# Antibody design against a DUF2187 domain-containing protein

Target sequence: MSEENREEKKKKFGFYHRKGEKIKVVFKDGKAVTGTLLWVPPYEVIIETEDGKELTIFKHAIKYVYVLD

Starting antibody Fv, with each chain numbered sequentially: VH: QVQLVQSGAEVKKPGASVKVSCKASGYTFEPYALSWVRQAPGQGIEWMGWIISDADDTNYAQKVQGRVTMTTDRSTSTAYMDLRSLRSDDTAVYYCARDNGVIIVDNGVYYRRDVWGQGTTVTVSS VL: DVVMTQSPLSLPVTLGQPASISCRSSQSLQNSFGINYLNWFQQRPGQSPRRLIYKASNRLSGVPDRFSGSGSGTDFTLKISRVEAEDVGFYYCMQSFSDSYTFGGGTKVEIK

Co-folded model of the target and the binder:
Amino acid sequence: MSEENREEKKKKFGFYHRKGEKIKVVFKDGKAVTGTLLWVPPYEVIIETEDGKELTIFKHAIKYVYVLD
Amino acid sequence: QVQLVQSGAEVKKPGASVKVSCKASGYTFEPYALSWVRQAPGQGIEWMGWIISDADDTNYAQKVQGRVTMTTDRSTSTAYMDLRSLRSDDTAVYYCARDNGVIIVDNGVYYRRDVWGQGTTVTVSS
Amino acid sequence: DVVMTQSPLSLPVTLGQPASISCRSSQSLQNSFGINYLNWFQQRPGQSPRRLIYKASNRLSGVPDRFSGSGSGTDFTLKISRVEAEDVGFYYCMQSFSDSYTFGGGTKVEIK
């Protein structure tokens, strides 16, 4: 990802103040999951999927996260 | 500044197919999440679906399910919408759009601005 | 599918006067954290749509502050505090609460 695709870079961590937001997690293997951000422990991202299931995602498996509006 | 530039107008007969392209230009673009919408003459906006280029994650609106395929080509920064078995009620202006959003990666946070293509008129007439 | 109903269908407005557009959804667009996934779009004559408001009340960069969004749950409003000539066109609400986005039928704003 080149610097040209950036419109704004925030000083704080990307998950900071984002609990409750809908996110799409894109994995390194090309799979993806959508959910509501519940909590971000040091090595995980915990979401609630649309069917109400809690999913623990290890950060090392994540390629990137797209925050939905 | 990022732009989405779409392919030109198409005139088709019922039963044919159309493939509309949507190319990022201006700056390096990664088509991670793109929506396609359409607008029939004198009508409102109808969402057709969306695609993430690096994932097995497409969602299509029920009305076009089974007739539409959305793809991307990262090497050319181009997204495609292929609509098959065209009917006269597929006559519309088709738009691609990149949603407003934030991308979180290892070393940063990128804010992405809402960007729309100029539209592609597809006319289906017998 | 979430049904989005807008009113009025047509809104003639005198220049410099306020305008108000209503949008109602068939189900709540508010998640358990209080975030409302409701968007407003503008389409000027002959142009592509553009997003004005996301998450019910947040203006996108470059959108004039005379545009404001409000509401929660199933009832939402877009207001233009003082209509200008460039505000002529169609306005659409759209829910992004589900993965299957749906638009309202639109409201035509025109100068009378």

All structures and binding outcomes here are computed predictions, not experimental measurements.

## The CDR3 loops and their neighbours

Step 1. What happens with L:Phe97 to Pro, in CDR-L3? (H: and L: mark the antibody's heavy and light chains; unprefixed residues are the target's.)

Prediction: Binding is expected to stay about the same, so the starting design stands. Both residues hydrogen-bond to Lys22 through their backbone, which suggests the ring is dispensable. L:Ser98 also gains a backbone bond to Lys22.

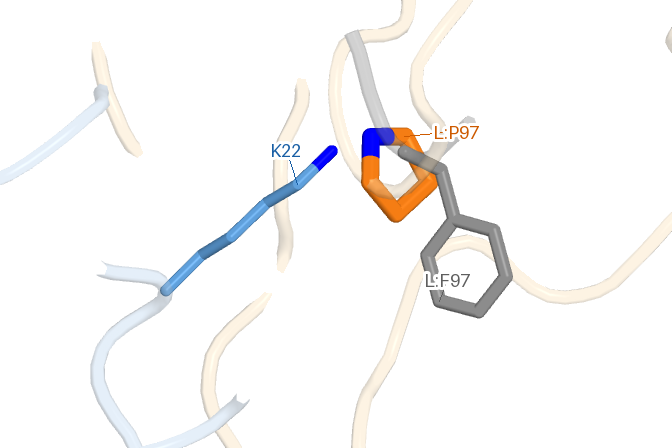
L:Phe97 to Pro beside Lys22, with the old side chain gray, the new one orange and target residues blue. In every panel, a dashed line is a polar contact in that particular model; the description keeps to bonds found in a majority of the models.

Step 2. What does H:Ile103 to Val do in CDR-H3?

Prediction: It is expected neither to help nor to hurt, and is not kept. Valine is one carbon smaller but still rests against Tyr64 and Tyr66, so either branched hydrophobic side chain seems to suit these rings.

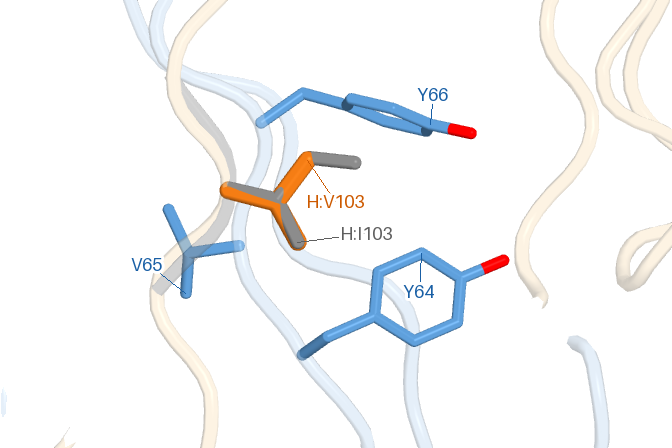
H:Ile103 to Val with Tyr64, Val65 and Tyr66.

Step 3. How do H:Asp54 to Glu, H:Val109 to Ile, L:Asn31 to Ala and L:Ser96 to Tyr fare together?

Prediction: They are expected to hurt and are dropped. H:Glu54 keeps the salt bridge to Lys63, H:Ile109 reaches Lys12, and L:Tyr96 lies against Leu68 and Asp69. However, the hydrogen bonds from L:Asn31 to Gly20 and from L:Ser96 to Lys22 disappear, and L:Phe33 leaves Lys19 and Thr36. A loosened light chain may outweigh the gains.

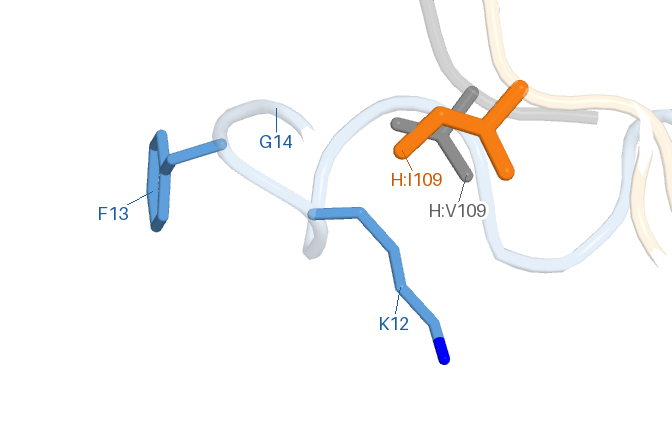
H:Val109 to Ile with Lys12, Phe13 and Gly14.

Step 4. What about H:Asp54 to Gly in CDR-H2 with H:Gly101 to Lys in CDR-H3?

Prediction: Little change in binding is expected, and neither is retained. Glycine gives up the Lys63 salt bridge, while the lysine only grazes the stretch from Tyr66 to Asp69. That bridge may be inessential, although the paired replacement could mask its loss.

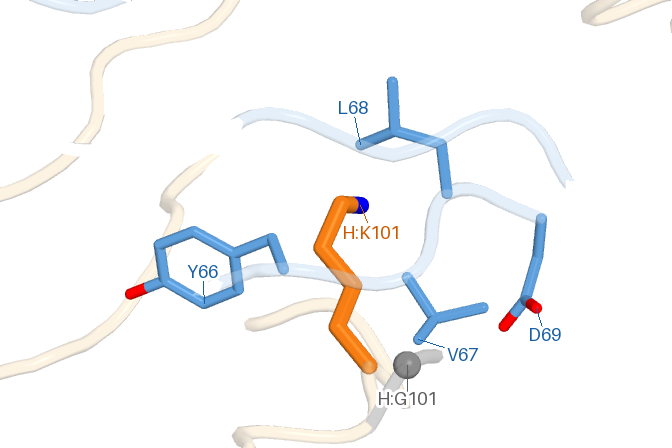
H:Gly101 to Lys alongside Tyr66, Val67, Leu68 and Asp69.

## The light-chain loops and the rim

Step 5. Does L:Ser98 to Thr matter in CDR-L3?

Prediction: Binding is predicted to be much the same, and serine stays. Both small hydroxyl side chains merely brush Lys22, so the extra methyl group probably has little to act on.

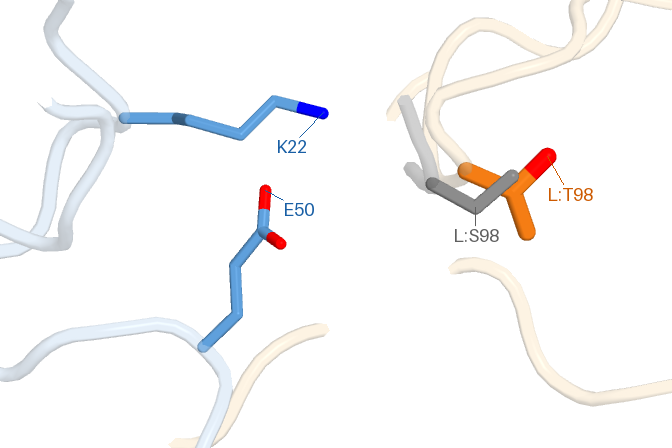
L:Ser98 to Thr near Lys22 and Glu50.

Step 6. What follows from combining H:Tyr32 to His, H:Asn107 to Tyr, L:Phe33 to Arg and L:Ser98 to Thr?

Prediction: This set is predicted to diminish binding and is discarded. In CDR-L1, L:Phe33 covers Lys19, Gly20, Thr36 and Leu38, whereas arginine keeps only Gly20. Trading a flat hydrophobic ring for a flexible charge is the likeliest cause, since the other positions make little or no target contact, but it is not tested alone.

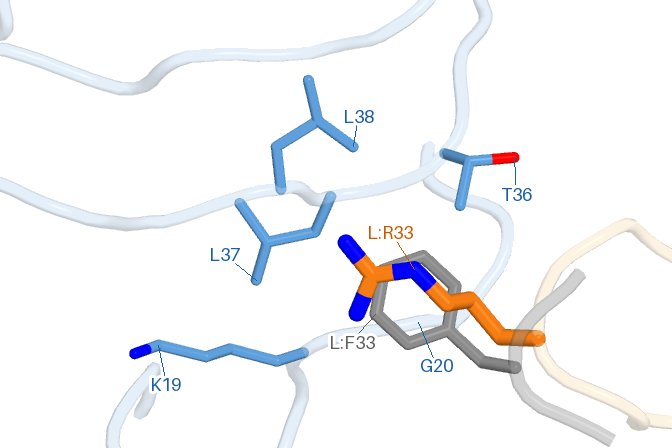
L:Phe33 to Arg with Lys19, Gly20, Thr36, Leu37 and Leu38.

## CDR-H3 and the adjoining loops

Step 7. What is the effect of H:Asn100 to Arg in CDR-H3?

Prediction: This replacement is predicted to boost binding, and the variant becomes the best design so far. Asparagine only skims Tyr66 and Asp69, while the longer, positive arginine forms a salt bridge with Asp69. H:Arg98 also pairs with Glu4. Matching these acidic residues with positive charge plausibly explains the gain.

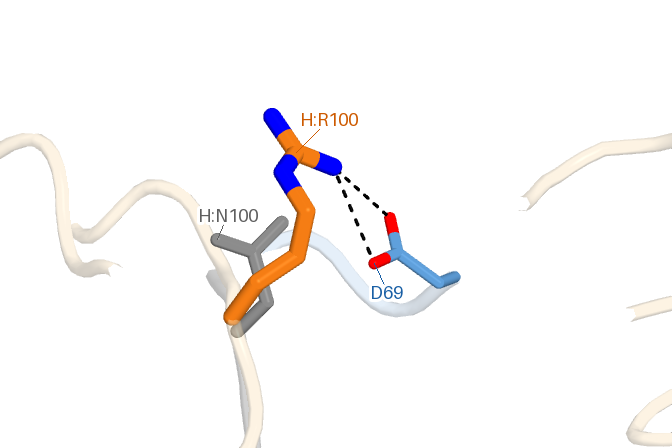
H:Asn100 to Arg beside Asp69.

Step 8. How does the design respond to H:Ile103 to Val with H:Ile104 to Phe?

Prediction: The pair is expected to make little difference to the best design so far and is set aside. Valine again meets Tyr64 and Tyr66. Phenylalanine keeps the isoleucine's contacts with Gly14, Phe15 and Val67 and its backbone bond to Val65, and also reaches Arg18. Meanwhile H:Val102 loses its packing against Val67, perhaps offsetting the larger ring.

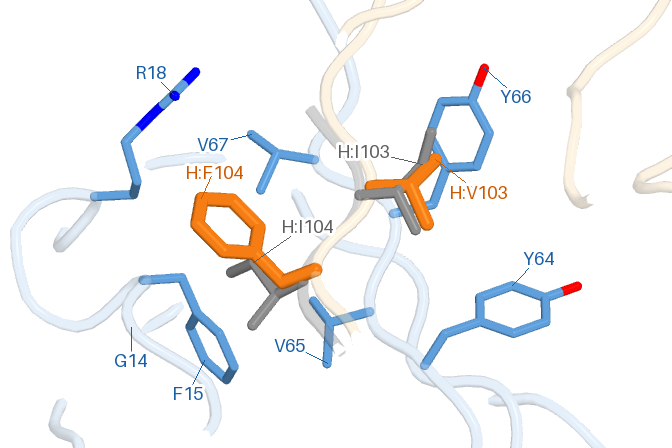
H:Ile104 to Phe and H:Ile103 to Val with Gly14, Phe15, Arg18 and Tyr64 through Val67.

Step 9. What comes of H:Ile52 to Leu, H:Asp56 to Ser, H:Asp99 to Glu and H:Ile103 to Val?

Prediction: Together they are expected to help, and all four join H:Arg100 in the best design so far. In CDR-H2, leucine shifts the packing at position 52 from Lys24 and Tyr64 to Tyr66, and serine loses the backbone bond to Gly30. H:Glu99 preserves the backbone bond to Tyr66, and H:Val103 keeps both tyrosine contacts. A better fit around Tyr66 is possible, but the contacts single out no cause.

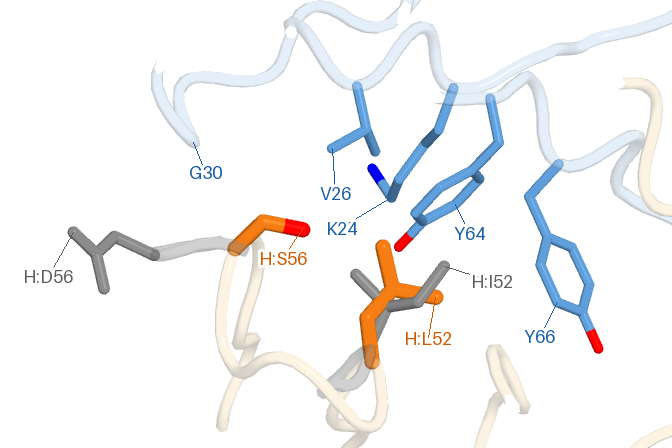
H:Ile52 to Leu and H:Asp56 to Ser with Lys24, Val26, Gly30, Tyr64 and Tyr66.

Step 10. Where do H:Tyr110 to Asp and L:Phe97 to Lys lead?

Prediction: They are expected to hurt, so neither is kept. The tyrosine lightly touches Glu3 and Glu8, while aspartate makes no lasting contact. L:Lys97 retains the backbone bond to Lys22. Each replacement puts a charge near like charges on the target, so repulsion could contribute at either site.

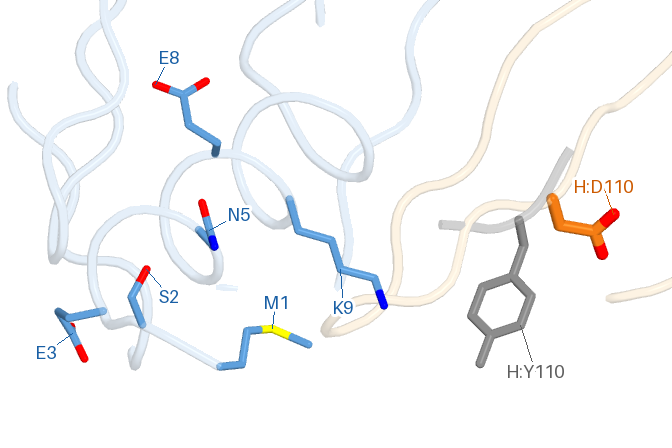
H:Tyr110 to Asp near Met1, Ser2, Glu3, Asn5, Glu8 and Lys9.

## Around the target's Lys22, Lys24 and Tyr64

Step 11. How does the combination of H:Asp54 to Trp, H:Arg112 to Gly, H:Arg113 to Tyr and L:Asp99 to Trp perform?

Prediction: It is predicted to diminish binding sharply and is rejected. The tryptophans touch broad patches, around Val26 and Tyr64 for the heavy chain and Lys22 and Leu68 for the light. Yet the aspartates' salt bridges to Lys63 and Lys22 vanish, as does the one from H:Asp57 to Lys24, which now pairs with H:Glu99. Bulk appears a poor substitute for these charge pairs. The arginines have little target contact, but could matter for loop shape.

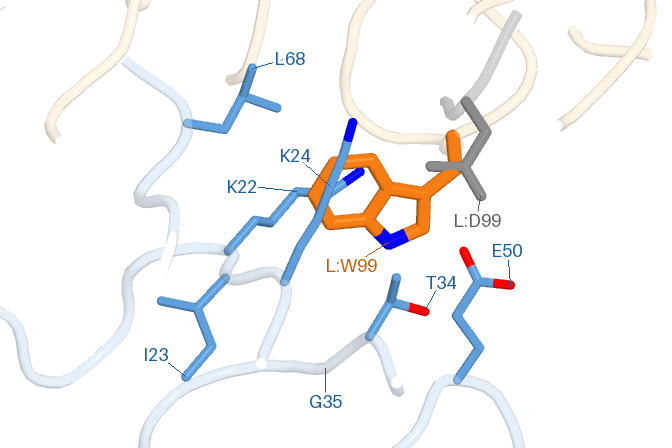
L:Asp99 to Trp with Lys22, Ile23, Lys24, Thr34, Glu50 and Leu68.

Step 12. What changes with H:Trp50 to Tyr in CDR-H2 and L:Ser98 to Trp?

Prediction: Binding is expected to hold roughly level, and the best design so far is unchanged. Tyrosine still lies against Lys24 and adds a hydrogen bond to it, while L:Trp98 stays at the fringe. L:Asp99 loses its salt bridge to Lys22, which may cancel any gain.

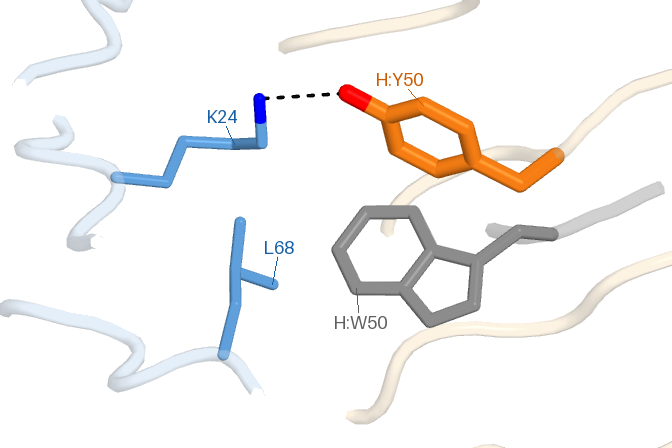
H:Trp50 to Tyr with Lys24 and Leu68.

Step 13. What does H:Ala33 to Asp do in CDR-H1?

Prediction: The replacement is expected to hurt, and alanine remains. Aspartate keeps the Tyr66 contact and forms a salt bridge with Lys24, but H:Asp57 loses its own bridge to that lysine and H:Leu52 leaves Tyr66. The new acid seems only to take over an existing partner, while putting a charge where nonpolar packing fits better.

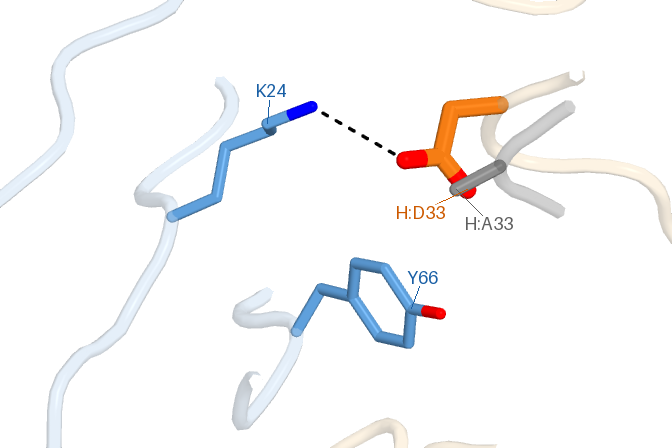
H:Ala33 to Asp with Lys24 and Tyr66, the old binder laid onto the new pose.

Step 14. And H:Pro31 to Thr, in CDR-H1, together with L:Phe97 to Tyr?

Prediction: Binding is predicted to diminish, so both are left behind. Threonine meets Tyr64 as proline does, and the backbone bond from L:Tyr97 to Lys22 persists. H:Asp57 stops packing against Lys24 and H:Tyr111 gains Glu7, but these shifts do not clearly explain the decline.

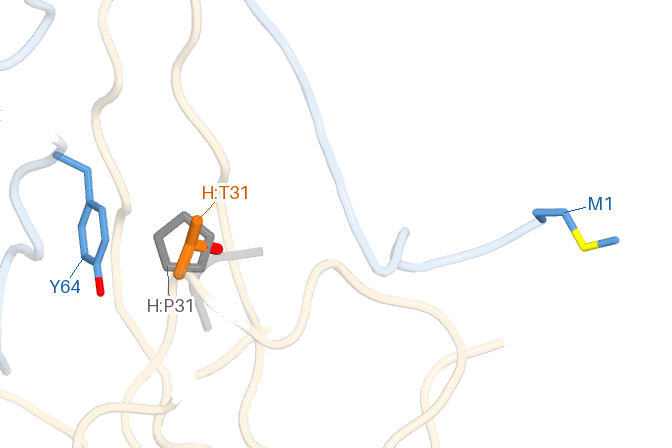
H:Pro31 to Thr with Met1 and Tyr64.

Step 15. How does CDR-H2 take H:Leu52 to His with H:Asp57 to Arg?

Prediction: The pair is expected to hurt and is not adopted. Histidine meets Lys24 and Tyr64 instead of Tyr66, which also loses contact with H:Ala33. Arginine gives up the Lys24 salt bridge and only brushes Ala32 through Thr34. Both the charge reversal and the thinner packing on Tyr66 could be responsible.

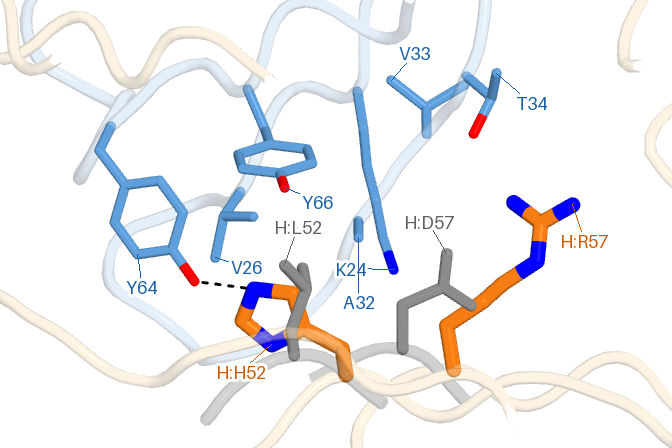
H:Leu52 to His and H:Asp57 to Arg with Lys24, Ala32, Thr34, Tyr64 and Tyr66.

## Around the target's Tyr66 and N-terminal region

Step 16. What results from H:Gly101 to Phe and H:Tyr110 to Glu, both in CDR-H3?

Prediction: They are expected to hurt badly and are dropped. The new ring settles against Tyr66, but H:Glu99 loses its backbone bond to that residue and H:Ile104 leaves Gly14. The ring may distort the loop; bulk alone is an incomplete explanation, since lysine is tolerated here in step 4. H:Glu110 also brings an acid near Glu8, echoing step 10.

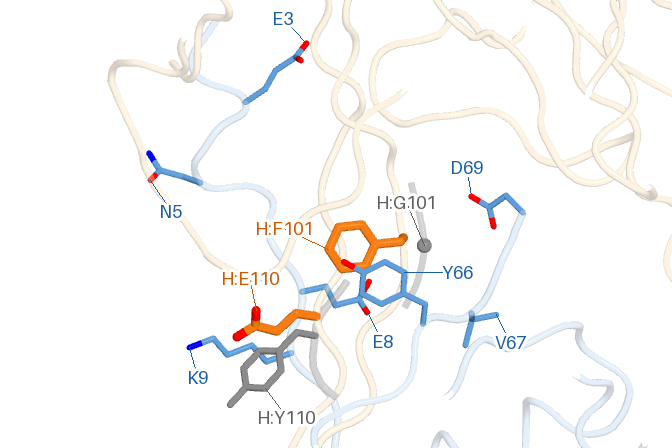
H:Tyr110 to Glu and H:Gly101 to Phe with Glu3, Glu8, Tyr66, Val67 and Asp69.

Step 17. What happens when H:Ala33 to Met accompanies H:Ile104 to Phe?

Prediction: This is predicted to boost binding, and both are carried forward. Methionine offers Tyr66 a longer nonpolar side chain, while phenylalanine keeps Gly14, Phe15, Val67 and the backbone bond to Val65. H:Leu52 adds Lys24 and H:Arg112 forms a salt bridge with Glu4, though H:Val102 loses packing. Fuller hydrophobic contact may be the reason. The neutral step 8 hints at a role for methionine, but neither replacement is isolated.

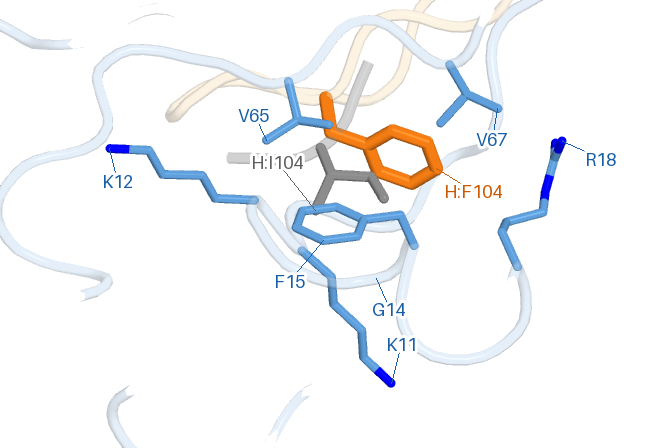
H:Ile104 to Phe with Lys11, Lys12, Gly14, Phe15, Arg18, Val65 and Val67.

## What the target wants from a binder

The best design overall comes from step 17 and is predicted to bind far better than the start. Its heavy chain carries Met33, Leu52, Ser56, Glu99, Arg100, Val103 and Phe104, and its light chain is unchanged.

Final sequence: VH: QVQLVQSGAEVKKPGASVKVSCKASGYTFEPYMLSWVRQAPGQGIEWMGWILSDASDTNYAQKVQGRVTMTTDRSTSTAYMDLRSLRSDDTAVYYCARERGVVFVDNGVYYRRDVWGQGTTVTVSS VL: DVVMTQSPLSLPVTLGQPASISCRSSQSLQNSFGINYLNWFQQRPGQSPRRLIYKASNRLSGVPDRFSGSGSGTDFTLKISRVEAEDVGFYYCMQSFSDSYTFGGGTKVEIK

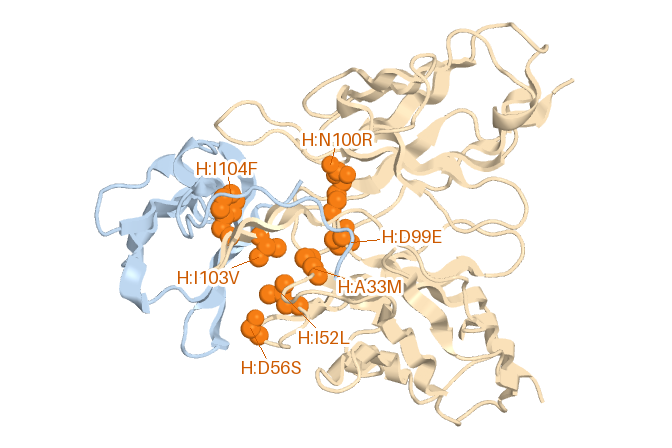
The final complex, with the target pale blue, the binder pale orange and side chains that differ from the start as orange spheres.

The predictions favor a CDR-H3 that hydrogen-bonds along the target's strand, through the backbones of H:Glu99, H:Val102 and H:Phe104 to Tyr66, Val67 and Val65. Around it they favor nonpolar side chains: H:Met33, H:Leu52 and H:Val103 on Tyr66, a large hydrophobe at H:104 against Phe15, and an aromatic at H:50 against Lys24. The favored light chain keeps L:Phe33 on the Leu38 patch and the hydrogen bonds to Gly20 and Lys22.

Charge should match locally. H:Arg100 opposite Asp69 is the only replacement predicted to help on its own. H:Arg98 and H:Arg112 face Glu4, while H:Asp54, H:Asp57 and L:Asp99 meet Lys63, Lys24 and Lys22.

The predictions argue against aspartate at H:33. Less certainly, because these occur only in combinations, they disfavor acids at H:110, arginine at H:57 or L:33, phenylalanine at H:101, and tryptophan in place of the lysine-facing aspartates. A new contact is worth having mainly when the existing ones survive it.